The target was a DUF3717 domain-containing protein from Burkholderiaceae, and the sequence used here may be just one domain of it. Its binding site combined two helical stretches with the loop between them.

Target sequence: MPTETVTITEIEAAINAWSQRRPAAGDGSYRICPQVRVLADVYGVMIYDRQEIVGRASLTPAQLDALDNAGAQ

The starting binder was a 118-residue nanobody: QVQLVETGGGLVQPGGSLKLSCAASGSISGIVAMGWYRQAPGKQRELVATMFSSRFILSEDSVKGRFTISRDNAKNTVYLQMNSLKPEDTAVYYCNAMTAAGRGGDYWGQGTQVTVSS

This is the structural model for those sequences.
Amino acid sequence: MPTETVTITEIEAAINAWSQRRPAAGDGSYRICPQVRVLADVYGVMIYDRQEIVGRASLTPAQLDALDNAGAQ
Amino acid sequence: QVQLVETGGGLVQPGGSLKLSCAASGSISGIVAMGWYRQAPGKQRELVATMFSSRFILSEDSVKGRFTISRDNAKNTVYLQMNSLKPEDTAVYYCNAMTAAGRGGDYWGQGTQVTVSS
Repeated sequence: MPTETVTITEIEAAINAWSQRRPAAGDGSYRICPQVRVLADVYGVMIYDRQEIVGRASLTPAQLDALDNAGAQ
Repeated sequence: QVQLVETGGGLVQPGGSLKLSCAASGSISGIVAMGWYRQAPGKQRELVATMFSSRFILSEDSVKGRFTISRDNAKNTVYLQMNSLKPEDTAVYYCNAMTAAGRGGDYWGQGTQVTVSS
């Protein structure tokens, strides 16, 4: 079952997982993975506020999707 | 707006070392990560190393153990120490500052050429 909170280490693990999945840009241009950007927003706030956990309810749908799909194969 | 100033590139022989620097200025409060990407001719730009915090650093497997990223927070400067350089490390190295999604896009330096050749 999903928990009601997310730890900073889970956010770090999700960013690491998405960073290993370099998306191919079909037009040859480079783009940073969108999932990394939305999770980096969560991470930045947590570091600034010195929080070890964050409530899932405080995350946007895009952030939740990136977090929940970080382990998908 | 964030400005990034890169220094430290150059020509070096295989096995040699270089240290890259990237100083950030301007509206830096929104930066969540700083690091380097590289692009060799005919290849896609790839992550080399980026630092989200002193405890959270991402790096390409091929450079682990050879390249070390560090940061001087007082100067808003990130460094890349590159040791045991190989010809395959030849590329333009771009400094990147990743900002929070609601605070504009990513910022890139102009790039600095690193050439590893005998």

Residues are numbered sequentially along each chain, not by an antibody scheme. All structures and binding effects described here were computed, and none was measured.

On the target, one helical stretch presented Glu12, Ile15, Asn16 and Ser19, the other ran from Val36 to Ile47, and the loop carried Tyr30 and Ile32. The nanobody began with CDR2 against the helices, CDR3 near the target's Arg37 and Asp41, and framework residues against the loop. Each variant was built on the template, meaning the best design up to that point, and compared with it. Substitutions always refer to the nanobody.

The first variant, Gly105→Leu in CDR3, was predicted to bind worse. The glycine had only grazed the target's Arg37, and with leucine the model could not place the nanobody reliably. A bulky hydrophobic side chain may fit poorly in this part of the loop. The starting design remained the template.

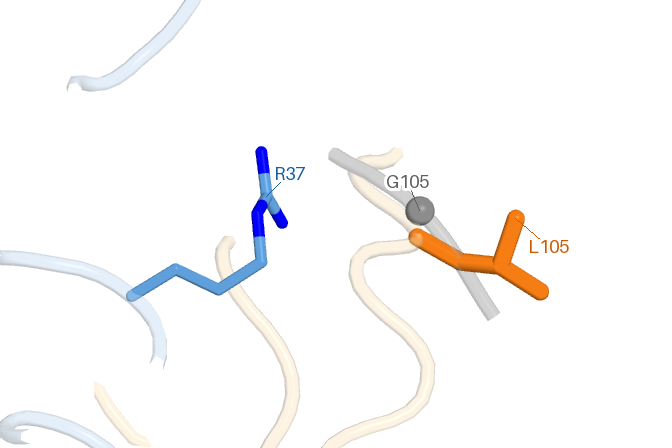
Gly105→Leu near the target's Arg37, with the old side chain in gray, the new one in orange and target residues in blue. Each close-up shows one of several predicted models, with close polar atoms joined by dashes; only those that persist from model to model count as bonds in the text.

Val32→Gln in CDR1, Phe56→Tyr in CDR2 and Gly102→His in CDR3 together made the nanobody less likely to bind, by the model. Phe56 had rested against the target's Glu12, Ile15 and Tyr43, while Val32 had brushed Ala40 and Gly44, and Gly102 had brushed Asp41. All the replacements were larger and more polar, but with no dependable pose, none could be singled out as the cause.

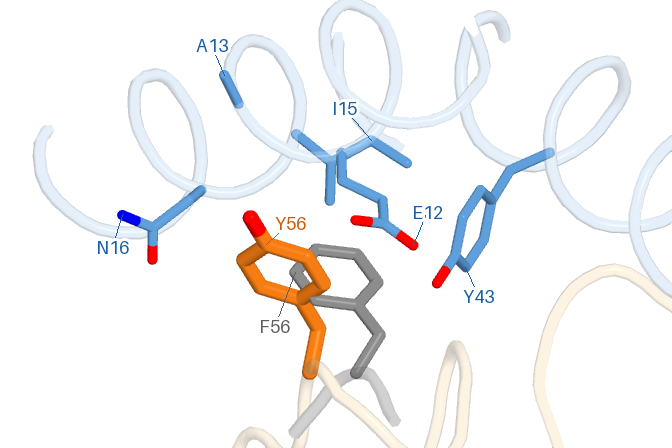
Phe56→Tyr with the target's Glu12, Ile15, Asn16 and Tyr43.

With Phe56→Leu alone, the nanobody was predicted to bind better. Leucine kept the packing against the target's Ile15 and Tyr43 and gave up the contact with Glu12. Some framework contacts with the target's Tyr30 and Ile32 also disappeared, so the gain seemed to come from fit rather than added contact. A compact aliphatic group may sit more comfortably between these helices than a ring does. This variant became the template.

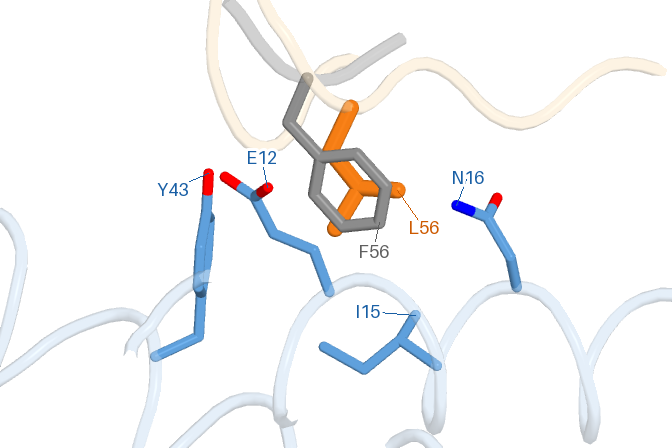
Phe56→Leu beside the target's Glu12, Ile15, Asn16 and Tyr43.

Leu56→Arg was predicted to bind far worse, and it yielded no trustworthy pose. The target's acidic Glu12 lay nearby, but the surface leucine had actually covered belonged to Ile15 and Tyr43. Pushing a long, charged side chain against that largely nonpolar patch probably cost more than any attraction could repay.

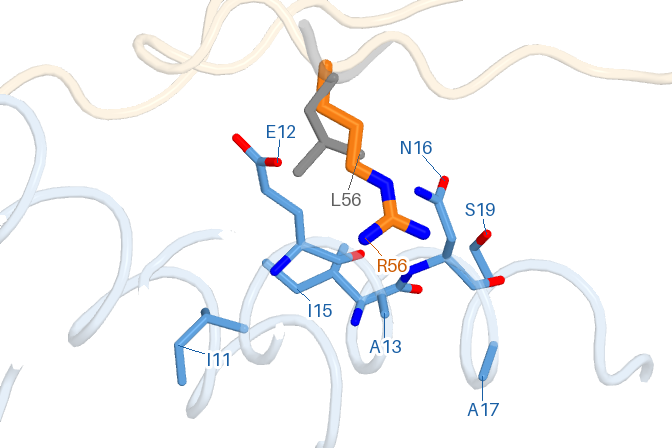
Leu56→Arg laid onto the earlier design's pose, near the target's Glu12, Ile15, Asn16 and Ser19.

The next variant combined Leu56→Trp and Leu58→Ser in CDR2 with Ala101→Pro in CDR3, and by the model it was much less likely to bind. In the template, Leu56 lay on the target's Ile15 and Tyr43, Leu58 on Ser19, and Ala101 on Arg37 and Val38, with a backbone hydrogen bond to Asp41. The variant found no convincing position. Tryptophan may have crowded its site, serine offers little packing surface, and proline has no backbone NH to donate, so any of them could have been responsible.

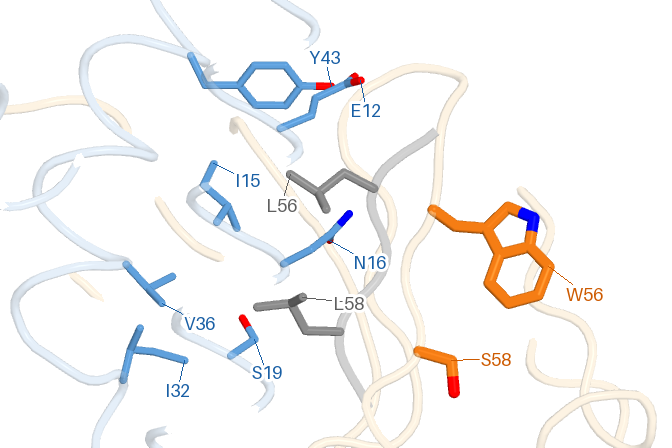
Leu56→Trp and Leu58→Ser with the target's Glu12, Ile15, Asn16, Ser19 and Tyr43.

Ala100→Arg in CDR3 made the nanobody more likely to bind, by the model. Alanine had scarcely reached the target's Asp41, whereas arginine packed against it. A positive charge plausibly suits that acidic neighbor, although no salt bridge was modelled. Elsewhere, the nanobody's Leu47 met the target's Tyr30 and its Ser53 met Ile47, while its Ala101 drew away from Val38. Arg100 joined Leu56 in the template.

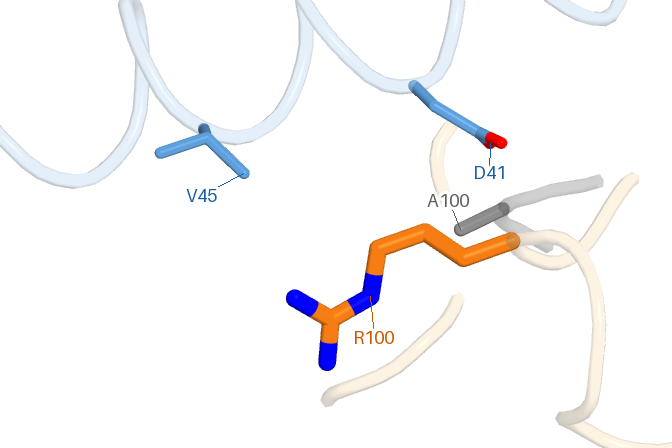
Ala100→Arg next to the target's Asp41 and Val45.

Next door, Ala101→Leu was predicted to bind about as well as the template. Leucine preserved the backbone hydrogen bond to the target's Asp41 and added packing against Arg37, Val38 and Asp41. The extra contact brought no clear benefit, which suggested that this position contributed mainly through its backbone. Alanine stayed.

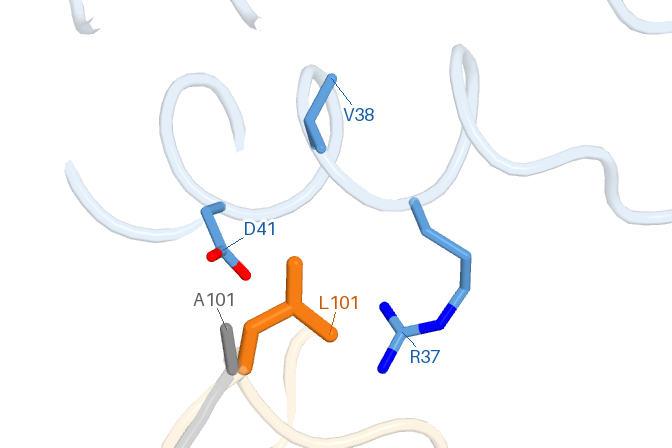
Ala101→Leu against the target's Arg37, Val38 and Asp41.

For Ser53→Thr in CDR2, the prediction was far worse binding. Threonine made the same hydrogen bond to the target's Tyr43 as serine and packed against Tyr43 and Ile47 just as serine had, so the contacts did not explain the drop. One possibility was that the extra methyl group, branching close to the backbone, strained the loop.

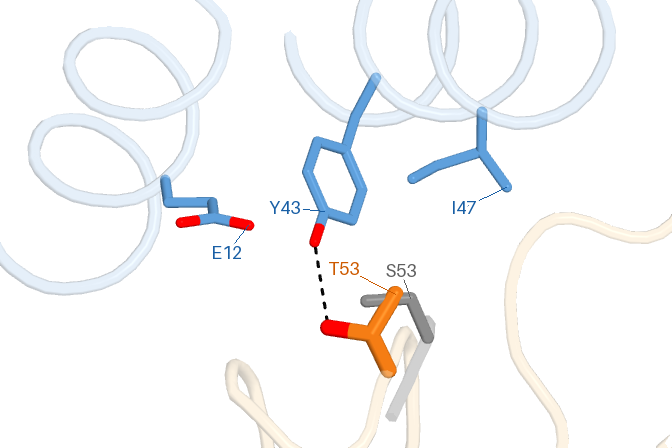
Ser53→Thr with the target's Glu12, Tyr43 and Ile47.

Met98→Gln in CDR3 left the nanobody less likely to bind, by the model. Methionine had nestled against the target's Ile32 and Arg37, but glutamine only skimmed those residues and Ala40. The nanobody's Leu47 also lost its contact with the target's Tyr30. Glutamine is close to methionine in length, so its polar amide was the likelier problem in a spot that seemed to favor nonpolar packing.

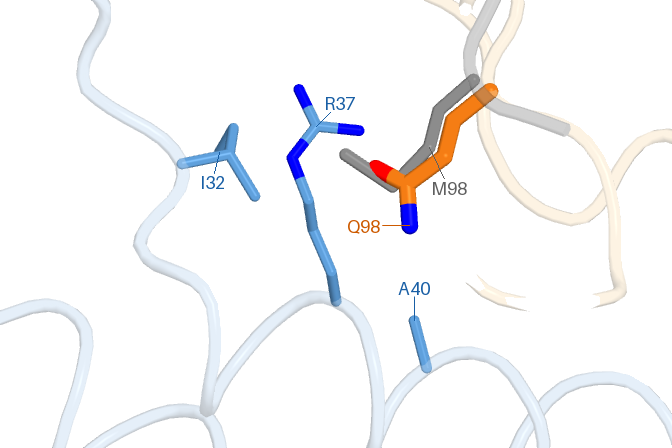
Met98→Gln among the target's Ile32, Arg37 and Ala40.

Leu56→Phe, which restored the original residue with Arg100 now present, was predicted to bind much worse. The ring again touched the target's Glu12 as well as Ile15 and Tyr43, and the whole pose shifted. The nanobody's Tyr37, Arg45 and Phe52 picked up contacts with the target's Ile32, Tyr30 and Ile15, respectively, while its Leu47 left Tyr30 and its Leu58 left Ser19. Position 56 thus appeared to influence how the entire nanobody sat on the site.

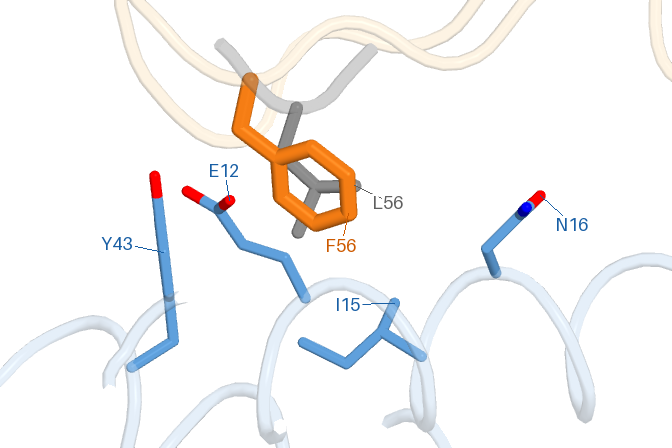
Leu56→Phe beside the target's Glu12, Ile15, Asn16 and Tyr43.

The model judged Ser53→Lys far less likely to bind and gave it no reliable placement. Serine's short hydroxyl had hydrogen-bonded to the target's Tyr43 while tucked against Ile47, an arrangement that a long, charged lysine could hardly copy. Together with the threonine result, this pointed to little tolerance for anything larger than serine.

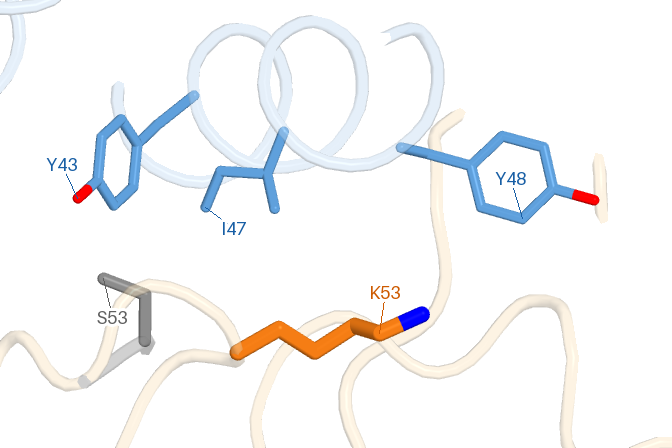
Ser53→Lys near the target's Tyr43, Ile47 and Tyr48.

Predicted binding was worse with Arg100→Trp. The indole settled on the target's Val45 instead of Asp41, and the nanobody's Ser53 lost its packing against the target's Ile47. Bulk alone evidently did not replace arginine, whose charge or flexibility probably mattered beside the aspartate.

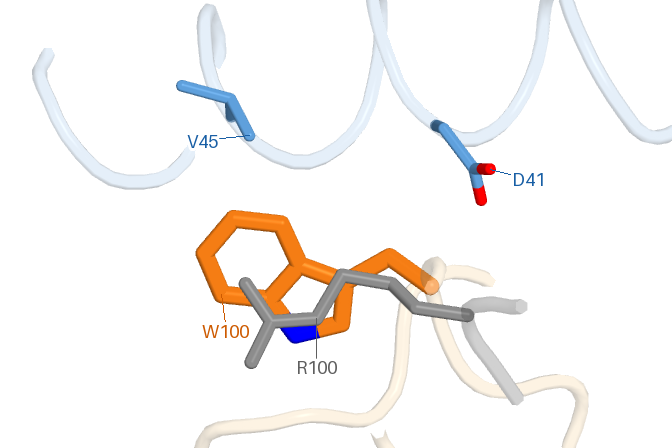
Arg100→Trp next to the target's Asp41 and Val45.

Phe52→Tyr, Ser53→Asp and Arg55→Thr, all in CDR2, produced a variant predicted to bind far worse. Phe52 had packed on the target's Ala40 and Tyr43, Ser53 had hydrogen-bonded to Tyr43, and Arg55 had formed a salt bridge with Glu12. The variant had no credible pose. It added polarity at a nonpolar contact, introduced a negative charge and removed a positive one, and these effects could not be separated here.

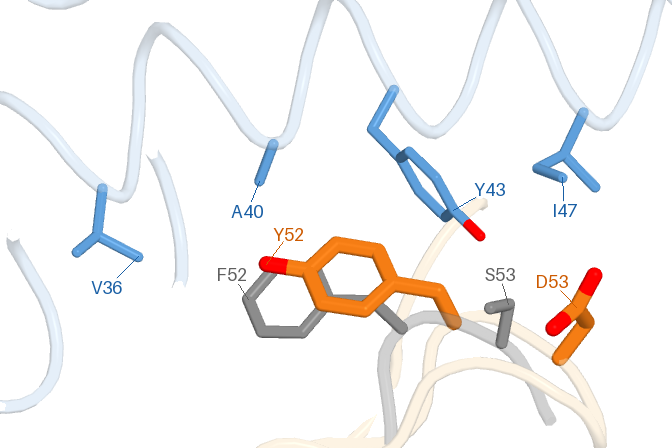
Phe52→Tyr and Ser53→Asp with the target's Val36, Ala40, Tyr43 and Ile47.

Another variant brought together Val32→Ile in CDR1, Ser54→Pro in CDR2 and Gly105→Ser in CDR3, and it was predicted to bind better. Valine had packed on the target's Gly44, and the longer isoleucine covered Ala40 too. Small residues like these leave a flat patch on a helix that a hydrophobic side chain can lie across. Positions 54 and 105 made no lasting target contact before or after, though they may have shaped their loops, and the nanobody's Met98 lost its packing on the target's Ile32. No single substitution could be credited, and all three entered the template.

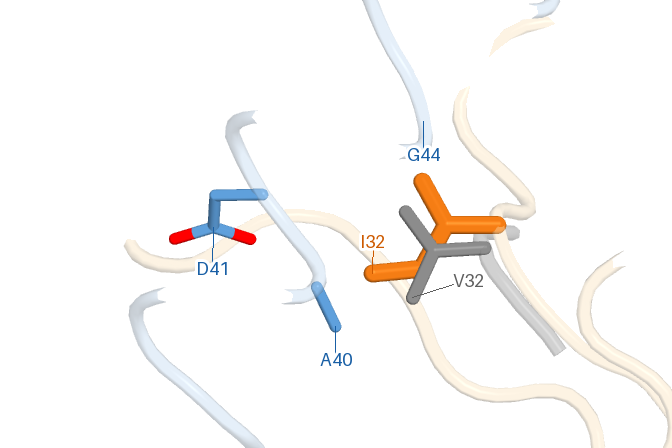
Val32→Ile over the target's Ala40, Asp41 and Gly44.

Phe52→Tyr on its own was much less likely to bind, by the model. Phenylalanine had pressed against the target's Ala40 and Tyr43, and adding just a hydroxyl left the complex without a well-defined pose. The ring probably occupied a snug, nonpolar space with neither room nor a hydrogen-bond partner for that group.

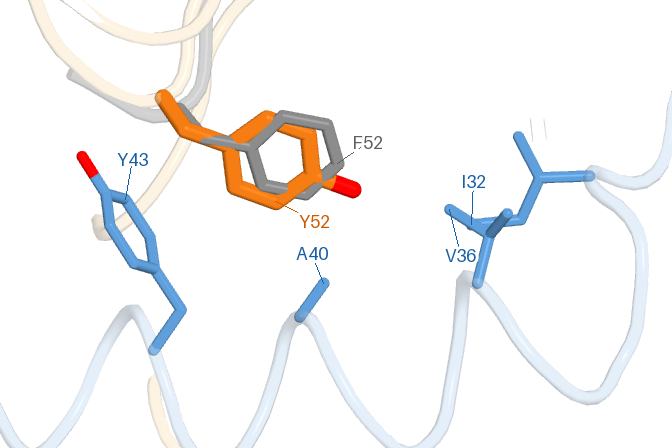
Phe52→Tyr among the target's Ile32, Val36, Ala40 and Tyr43.

Going back to alanine with Arg100→Ala was predicted to make binding far worse. In this template, arginine only lightly touched the target's Asp41 and Val45. Alanine kept a faint contact with Asp41, and the nanobody's Glu60 lost its packing on the target's Tyr30. Such modest changes hardly explained so large a drop, but a longer-range attraction between arginine and Asp41 would fit the results for alanine and tryptophan alike.

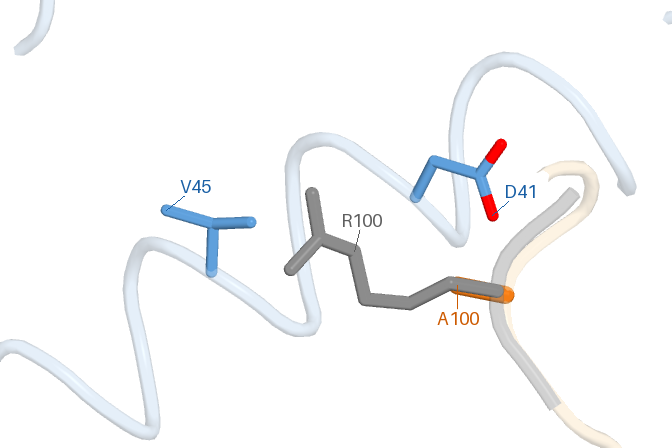
Arg100→Ala near the target's Asp41 and Val45.

The Arg55→Asp variant was far less likely to bind, by the model. Arginine had lain against the target's Glu12 and formed a salt bridge with it, whereas aspartate put a negative charge close to that glutamate. Trading attraction for repulsion was the most natural explanation.

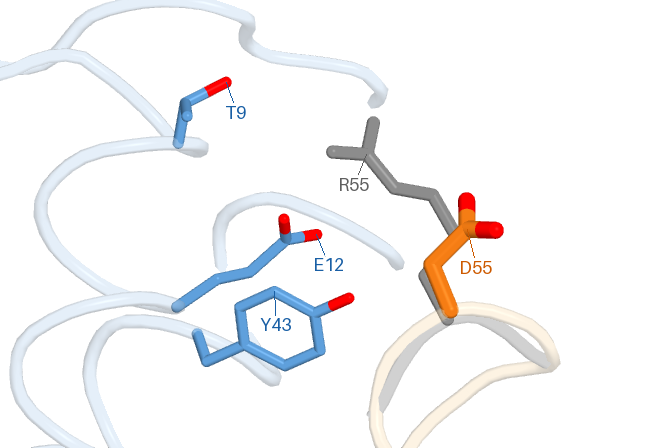
Arg55→Asp with the target's Thr9, Glu12 and Tyr43.

Leu56→Pro was predicted to bind much worse, and the model could not settle on a pose. Proline's ring folds back onto its own backbone, so it probably could not reach the target's Ile15 and Tyr43 as leucine had. It may also have distorted CDR2, which already carried a proline at position 54.

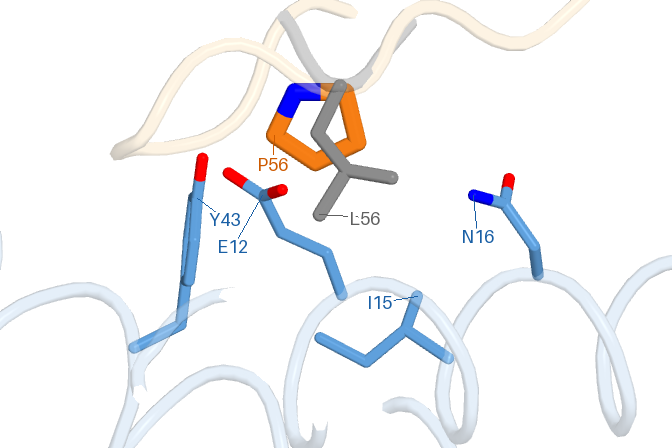
Leu56→Pro laid onto the earlier design's pose, near the target's Glu12, Ile15, Asn16 and Tyr43.

The best design overall carried Val32→Ile, Ser54→Pro, Phe56→Leu, Ala100→Arg and Gly105→Ser. It was predicted to bind far better than the starting nanobody, although confidence in its modelled interface was only moderate.

Final sequence: QVQLVETGGGLVQPGGSLKLSCAASGSISGIIAMGWYRQAPGKQRELVATMFSPRLILSEDSVKGRFTISRDNAKNTVYLQMNSLKPEDTAVYYCNAMTRAGRGSDYWGQGTQVTVSS

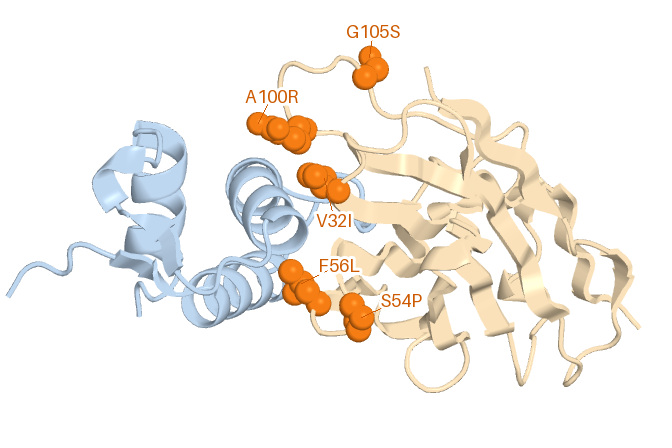
The final complex, with the target in pale blue, the nanobody in pale orange and the side chains that differ from the start as orange spheres.

The predictions favored a binder that fitted closely around the target's Ile15, Ala40, Tyr43 and Gly44, with CDR2 central to that fit. They preferred phenylalanine at nanobody position 52, a small serine at 53 to hydrogen-bond with Tyr43, and a compact, nonpolar leucine at 56. The nanobody's Leu58 and Ile32 extended this hydrophobic surface, though neither was tested alone, and methionine was preferred to glutamine at 98.

Around that core, the predictions favored complementary charge: arginine at 55 for the target's Glu12, and arginine at 100 near Asp41. The final model also held the nanobody's Ala101 backbone hydrogen bond to Asp41 and its Asp106 salt bridge to Arg37. Framework residues engaged the target's loop, with Gln44 hydrogen-bonded to Arg31, Glu46 against Ser29, and Leu47 and Glu60 against Tyr30, but these positions were never varied.

The predictions argued against a ring hydroxyl at 52, larger residues at 53, a negative charge at 55, an aromatic, arginine or proline at 56, alanine or tryptophan at 100, and leucine at 105. Extra contact alone did not reliably improve predicted binding, and matching each side chain's size and charge to its patch of the target appeared to matter more.